Interviewer: The target is a winged helix-turn-helix transcriptional regulator from Rhizobium: MQRAAAAQSDFLGIMANRHRLHILFLLLESEHSVRDLMRELNETPVGVSRHLTILRDNNIVRSRRCGKNVRYSLTCPNTVQMVKAIAEICCQRDKEVEEE

The starting binder is a nanobody, numbered sequentially rather than by an antibody scheme: QVQLQESGGGLVQPGGSLRLSCAASGLISSILIMSWYRQAPGKERELVATTLHFGGSTQYADSVKGRFTISRDNAKNTVSLQMNSLKPEDTAVYYCNLKMLRRGELYSYWGQGTQVTVSS

Co-folded model of the target and the binder:
């Protein structure tokens, strides 16, 4: 039994969590440390780190050491395009077009 | 060319209410994240409320949770902060922050700030 839809569902489930989506949109702007994300989301270090671990384990974000801090960014251009596409779809509701 | 106009600040008694508004003029591109920050004298700027524009994720500072509500106005590109049960420690300059998607990039825009003073 092939479950191509199941694999897509697992991926979408990772992206559909409200906190993870918020994090992904912040990463479109720039890379962020855990501290940056805590400040912009008013979340605990544990909560932010849990979501980043899920995202990293699924190859959606990557980390790099920058001095004493770890900074997170989106992994590749395809991931960036996917997050941008989600952002654009979400924003179309407010851009209700007059040119229709 | 995005311009943010904050309004609704002022002087209010403890226990009172204020409604702050942030209107973004000239916005054709998309607001993705809407936030309010505040800065009291001698303190760092701190997050008060943040929300994904379509209401997916909304977070509040613990000190304001249950008293403040961030919302979207039916008017396009307007963000509001309803502040109830105001306390003297809520005294600060309040700043609107909008993160907008423009040509595939996300940019932050800040308002000039509006003063909120809570005193008897």

Designer: All structures and outcomes here come from computational predictions, not from measurements.

Interviewer: The first trial is G104F, in the binder's CDR3 loop. The glycine's backbone hydrogen-bonds to target Lys84. What happens?

Designer: Predicted affinity decreases sharply, and the variant has no reliable placement on the target. Glycine may allow a backbone shape that phenylalanine resists, or the ring may lack room. The starting design remains the parent sequence, the one each new edit is made on and compared with.

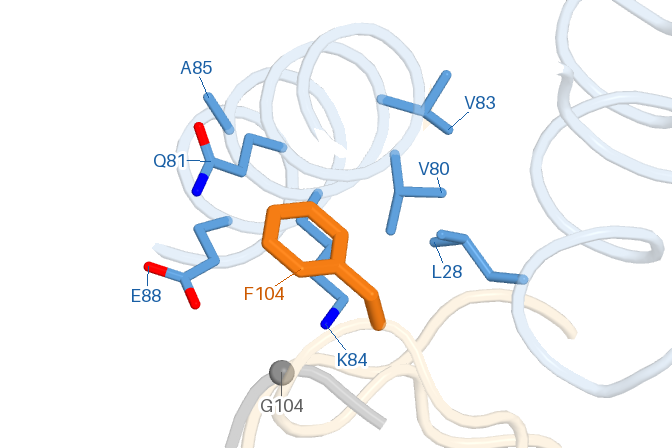
G104F laid onto the earlier pose near target Leu28, Lys84 and Glu88, with the old residue gray, the new one orange and the target's residues blue. Only one of the repeated predictions is pictured each time, with dashes for its possible hydrogen bonds; the description keeps to bonds found in a majority of the models.

Interviewer: Next come T50L, L52Y and Q59I in CDR2. Binder Thr50 touches target His22, Leu52 lies against target His22 and Phe25, and Gln59 hydrogen-bonds to target His19 while touching Leu41.

Designer: Together they are predicted to be very damaging, and no dependable complex emerges. Larger side chains may crowd target His22, but no single edit can be blamed.

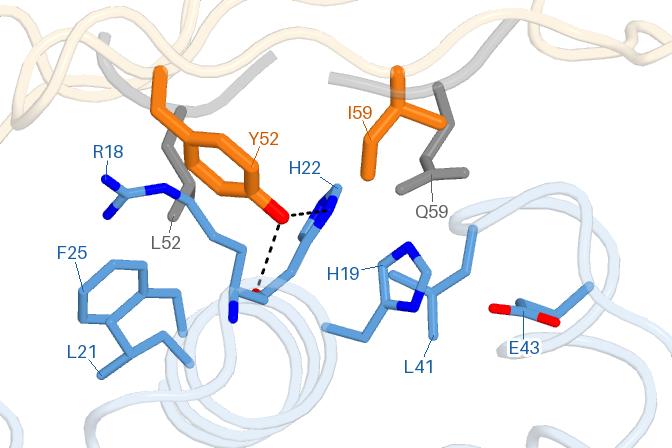
L52Y and Q59I, with target His19, His22, Phe25 and Leu41.

Interviewer: What about I31V, T51S and S57E? Binder Ile31 grazes target Cys91, and Thr51 grazes target His22. Binder Ser57 rests against target Arg18 and His22, hydrogen-bonding to the histidine.

Designer: This variant scores far below the parent sequence, and its binding position is uncertain. Ser57 has the most contact to lose, so the longer, charged glutamate is a suspect, though the other edits could disturb the loops.

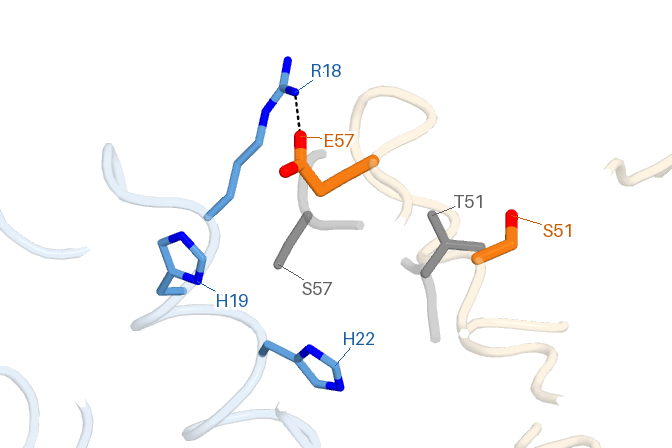
S57E and T51S, with target Arg18, His19 and His22.

Interviewer: And S57N alone, replacing that same serine beside target Arg18 and His22?

Designer: It is predicted to bind better, and S57N joins the parent sequence. The asparagine touches target Arg18 and His19 and hydrogen-bonds to both His19 and His22, while binder Gln59 gives up its bond to His19. The amide probably has the reach to bridge histidines that serine's hydroxyl cannot span.

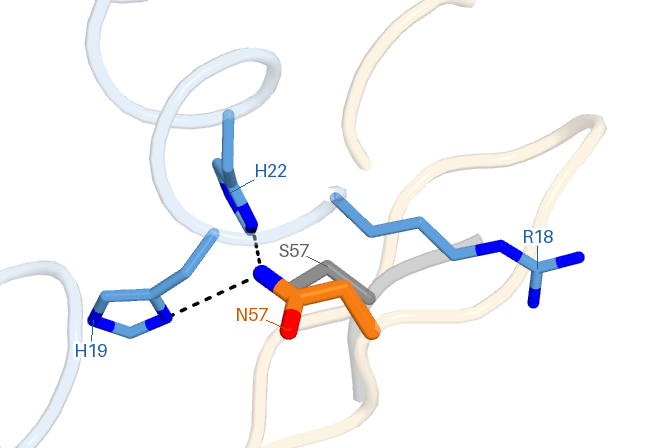
S57N, with target Arg18, His19 and His22.

Interviewer: L106F changes a CDR3 leucine that leans on target Glu29. How does it fare?

Designer: Predicted affinity is much lower. With no trustworthy model of the complex, I can only suggest that the rigid, nonpolar ring fits poorly beside that glutamate.

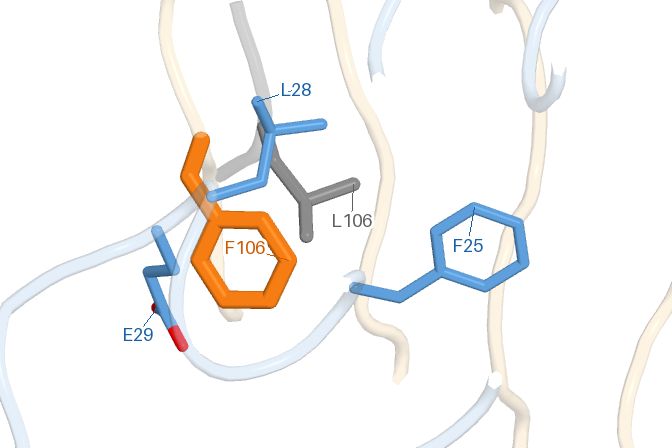
L106F laid onto the earlier pose, with target Phe25, Leu28 and Glu29.

Interviewer: In CDR1, S30D replaces a serine that only brushes target Cys91 in the parent sequence.

Designer: The edit is predicted to be tolerated, with essentially no change, and is not carried forward. Asp30 forms a salt bridge with target Lys95. Binder Glu44 also pairs with target Arg39, and binder Leu101 reaches target Cys91. Salt bridges at a surface often yield little because their charges must give up water, which may apply here.

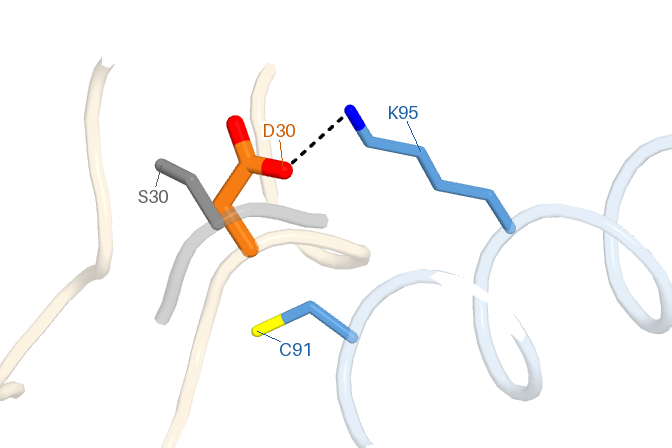
S30D, with target Cys91 and Lys95.

Interviewer: Now L52K, F54L and L106E. Binder Leu52 contacts target His22 and Phe25, Phe54 sits against target Leu21, Phe25 and Cys90, and Leu106 meets target Glu29.

Designer: The combination is predicted to bind far worse and cannot be placed with confidence. Each edit has a plausible cost: lysine brings charge into a largely nonpolar patch, leucine covers less than phenylalanine, and glutamate may repel target Glu29. This trial cannot separate them.

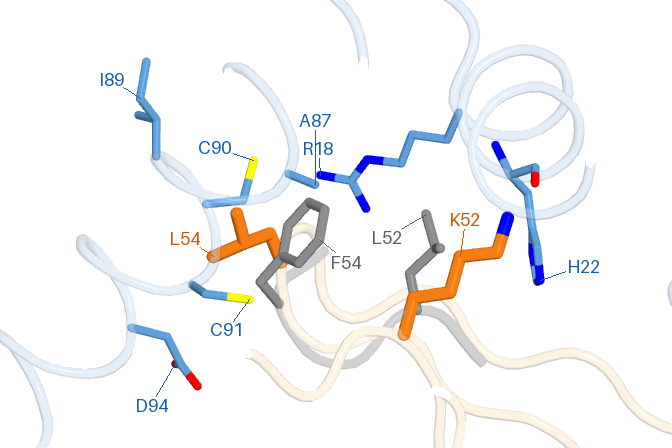
F54L and L52K laid onto the earlier pose, with target Arg18, His22, Cys90 and Asp94.

Interviewer: What does I31M do? The isoleucine has only marginal contact with target Cys91.

Designer: It lowers predicted affinity greatly. Methionine just skims target Cys91 and Asp94. Elsewhere, binder Gln59 leaves target Leu41, and binder Ser108 loses its hydrogen bond to target Glu29. The local contacts don't explain so large a drop; perhaps the branched isoleucine supports the shape of CDR1.

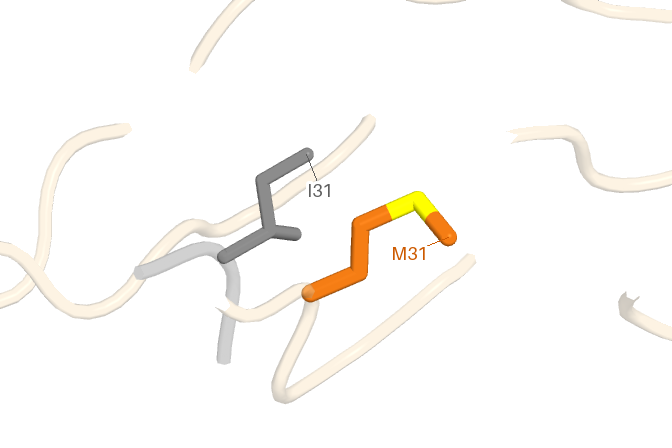
I31M, with no target residue close enough to be drawn.

Interviewer: L101F alters a CDR3 leucine lying against target Ala87 and Glu88.

Designer: It scores about level with the parent sequence, so leucine stays. The ring keeps those contacts and adds target Lys84, while binder Ser108 loses its bond to target Glu29. There seems to be room for a larger hydrophobic group, but no net reward.

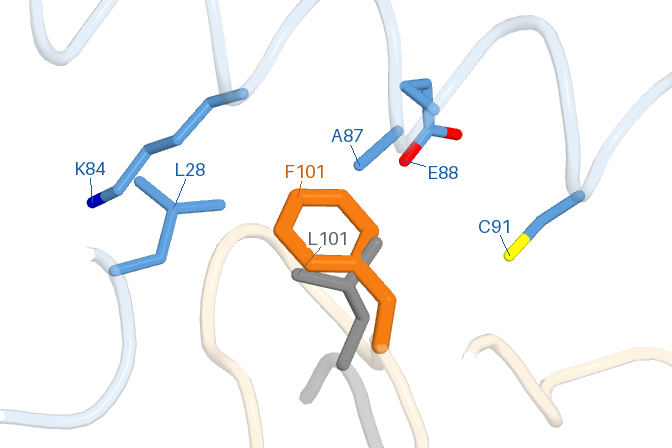
L101F, with target Lys84, Ala87 and Glu88.

Interviewer: How about L32R, N57L and E105L? Binder Leu32 touches target Phe25 and Ala87, Asn57 bridges the target histidines, and Glu105 makes a salt bridge with target Lys84.

Designer: Predicted affinity decreases steeply, leaving no well-defined complex. Arginine may be unwelcome on a nonpolar surface, and leucine side chains can supply neither hydrogen bonds nor a salt bridge. Any of these could contribute.

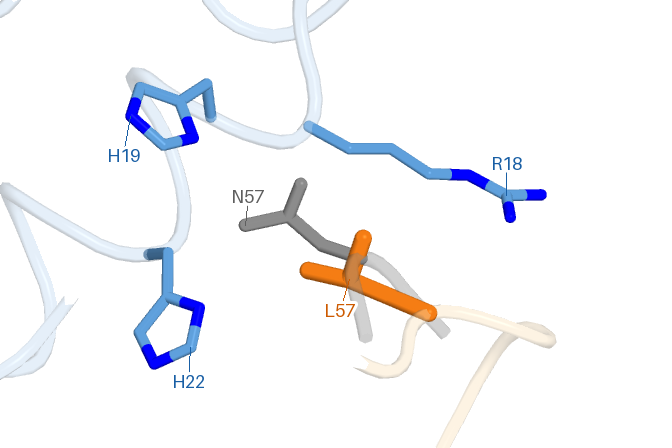
N57L laid onto the earlier pose, with target Arg18, His19 and His22.

Interviewer: Then S30D, E105Q and L106Y. Binder Ser30 brushes target Cys91, Glu105 pairs with target Lys84, and Leu106 leans on target Glu29.

Designer: This set is predicted to be advantageous, and all three enter the parent sequence. Asp30 touches target Cys91 and pairs with Lys95, while Gln105 has no lasting target contact. Tyr106 lies against target Leu28 and Glu29 and hydrogen-bonds to the backbone of Phe25.

Around them, binder Ile33 gains target Phe25, and binder Leu101 trades target Ala87 for Lys84. Binder Lys99 loses its salt bridge to target Glu40, and binder Ser108 its bond to target Glu29. The tyrosine is an appealing explanation, but this trial doesn't isolate it.

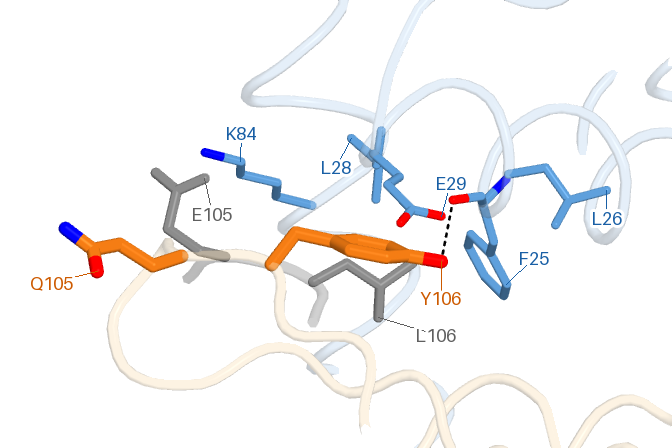
L106Y and E105Q, with target Phe25, Leu28, Glu29 and Lys84.

Interviewer: Y106F removes the hydroxyl from that tyrosine, which bonds to target Phe25 and touches Leu28 and Glu29. What follows?

Designer: The variant scores far below the parent sequence. The ring still meets target Leu28 and Glu29, but the backbone bond is gone. So are the links from binder Ile33, Asn57 and Arg72 to target Phe25, His19 and Asp94, respectively. The hydroxyl probably anchors the ring and helps seat the binder, which also fits the poor result for L106F.

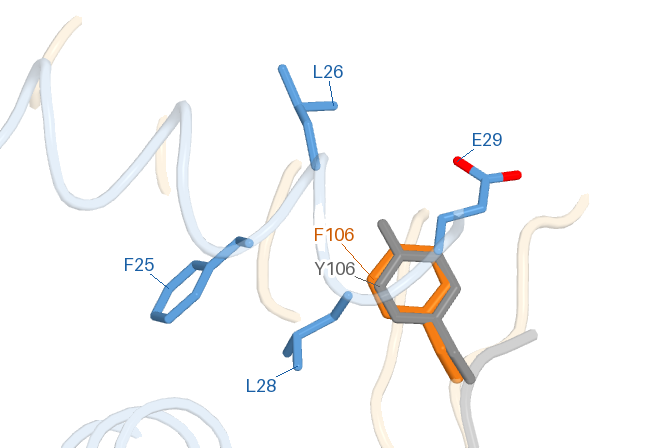
Y106F, with target Phe25, Leu28 and Glu29.

Interviewer: N57S restores serine where asparagine contacts target Arg18 and bonds to His19 and His22.

Designer: Predicted affinity is lower, so asparagine stays. Serine keeps target Arg18 and His22 but misses His19, supporting the idea that the bridge matters.

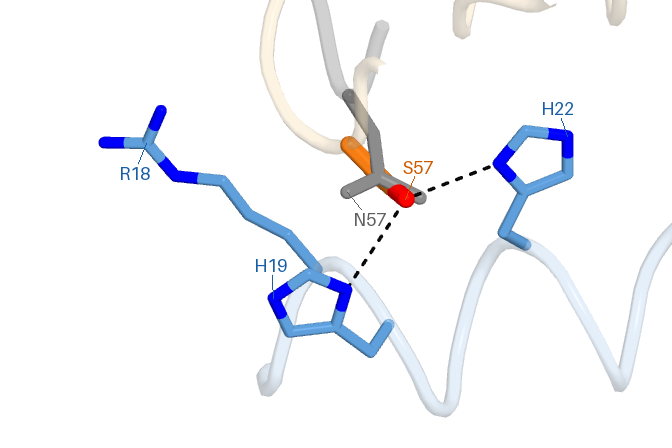
N57S, with target Arg18, His19 and His22.

Interviewer: And Q105E? The binder's glutamine has no persistent contact with the target.

Designer: Predicted affinity increases, and glutamate returns to the parent sequence. It has no persistent contact either, so contacts don't explain the gain, though longer-range attraction to target Lys84 is possible. This design differs from the earlier, neutral S30D variant only by L106Y, which credits the tyrosine, at least alongside Asp30.

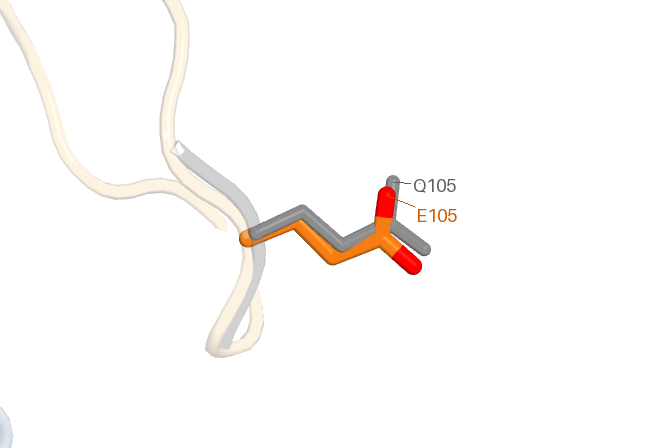
Q105E, with no target residue near enough to be drawn.

Interviewer: With binder Glu105 restored, what does N57S do? The asparagine still engages target Arg18, His19 and His22.

Designer: The serine version is again predicted to bind worse. It holds target Arg18 and His22, while binder Gln59 picks up the bond to target His19 and binder Asp62 bonds to target Asn42. Those gains apparently don't replace the asparagine's bridge.

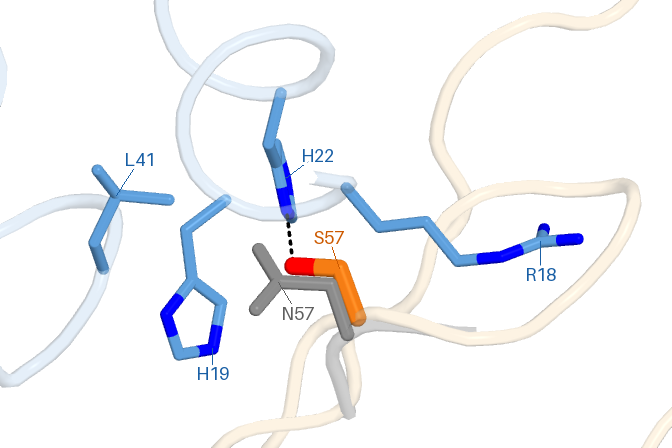
N57S, with target Arg18, His19, His22 and Leu41.

Interviewer: What about N57S, R102L and Y106F together? Binder Asn57 spans the target histidines, and Arg102 has no stable target contact. Binder Tyr106 lies against target Phe25, Leu28 and Glu29 and bonds to the Phe25 backbone.

Designer: They are predicted to be strongly damaging. Ser57 keeps target Arg18 and His22 but loses His19, Phe106 keeps target Leu28 and Glu29 but loses Phe25, and Leu102 finds no stable partner. N57S and Y106F each score lower alone and could account for the drop, so the effect of R102L is unknown.

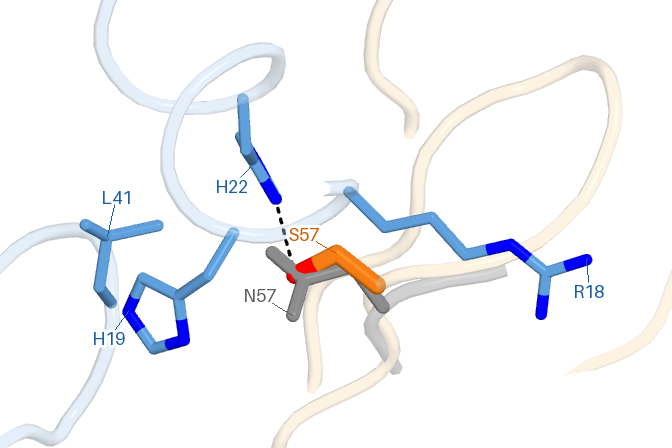
N57S in the combined variant, with target Arg18, His19, His22 and Leu41.

Interviewer: Which design is best overall?

Designer: The one carrying S30D, S57N and L106Y. It is predicted to bind far better than the start, with a confidently modelled interface: QVQLQESGGGLVQPGGSLRLSCAASGLISDILIMSWYRQAPGKERELVATTLHFGGNTQYADSVKGRFTISRDNAKNTVSLQMNSLKPEDTAVYYCNLKMLRRGEYYSYWGQGTQVTVSS

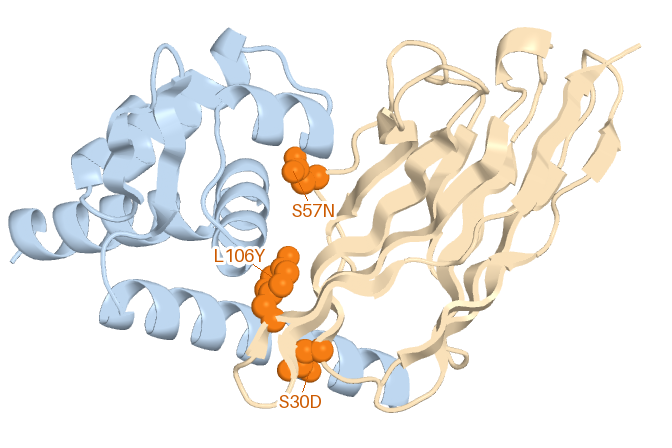
The whole final complex, with the target pale blue, the binder pale orange and the side chains from S30D, S57N and L106Y as orange spheres.

Interviewer: So what does this target want from a binder?

Designer: The predictions favor hydrophobic contact with its helices, bordered by well-placed hydrogen bonds. Binder Leu32, Leu52 and Phe54 gather around target Phe25, with binder Ile33 and Thr50 against target His22. The clearest preferences are asparagine at binder position 57, bridging target His19 and His22, and tyrosine at 106, reaching the backbone of target Phe25.

In the modelled complex, binder framework residues Leu47 and Tyr60 hold the region around target Asn42. Binder Asp30, Arg72 and Lys99 pair with target Lys95, Asp94 and Glu29, although adding Asp30 alone changes little. Binder position 101 accepts leucine or phenylalanine, and 105 favors glutamate over glutamine.

The predictions argue against phenylalanine at binder positions 104 and 106, methionine at 31, and a return to serine at 57. Adding charge or bulk to the hydrophobic core also looks unfavorable, though that evidence comes only from combined edits.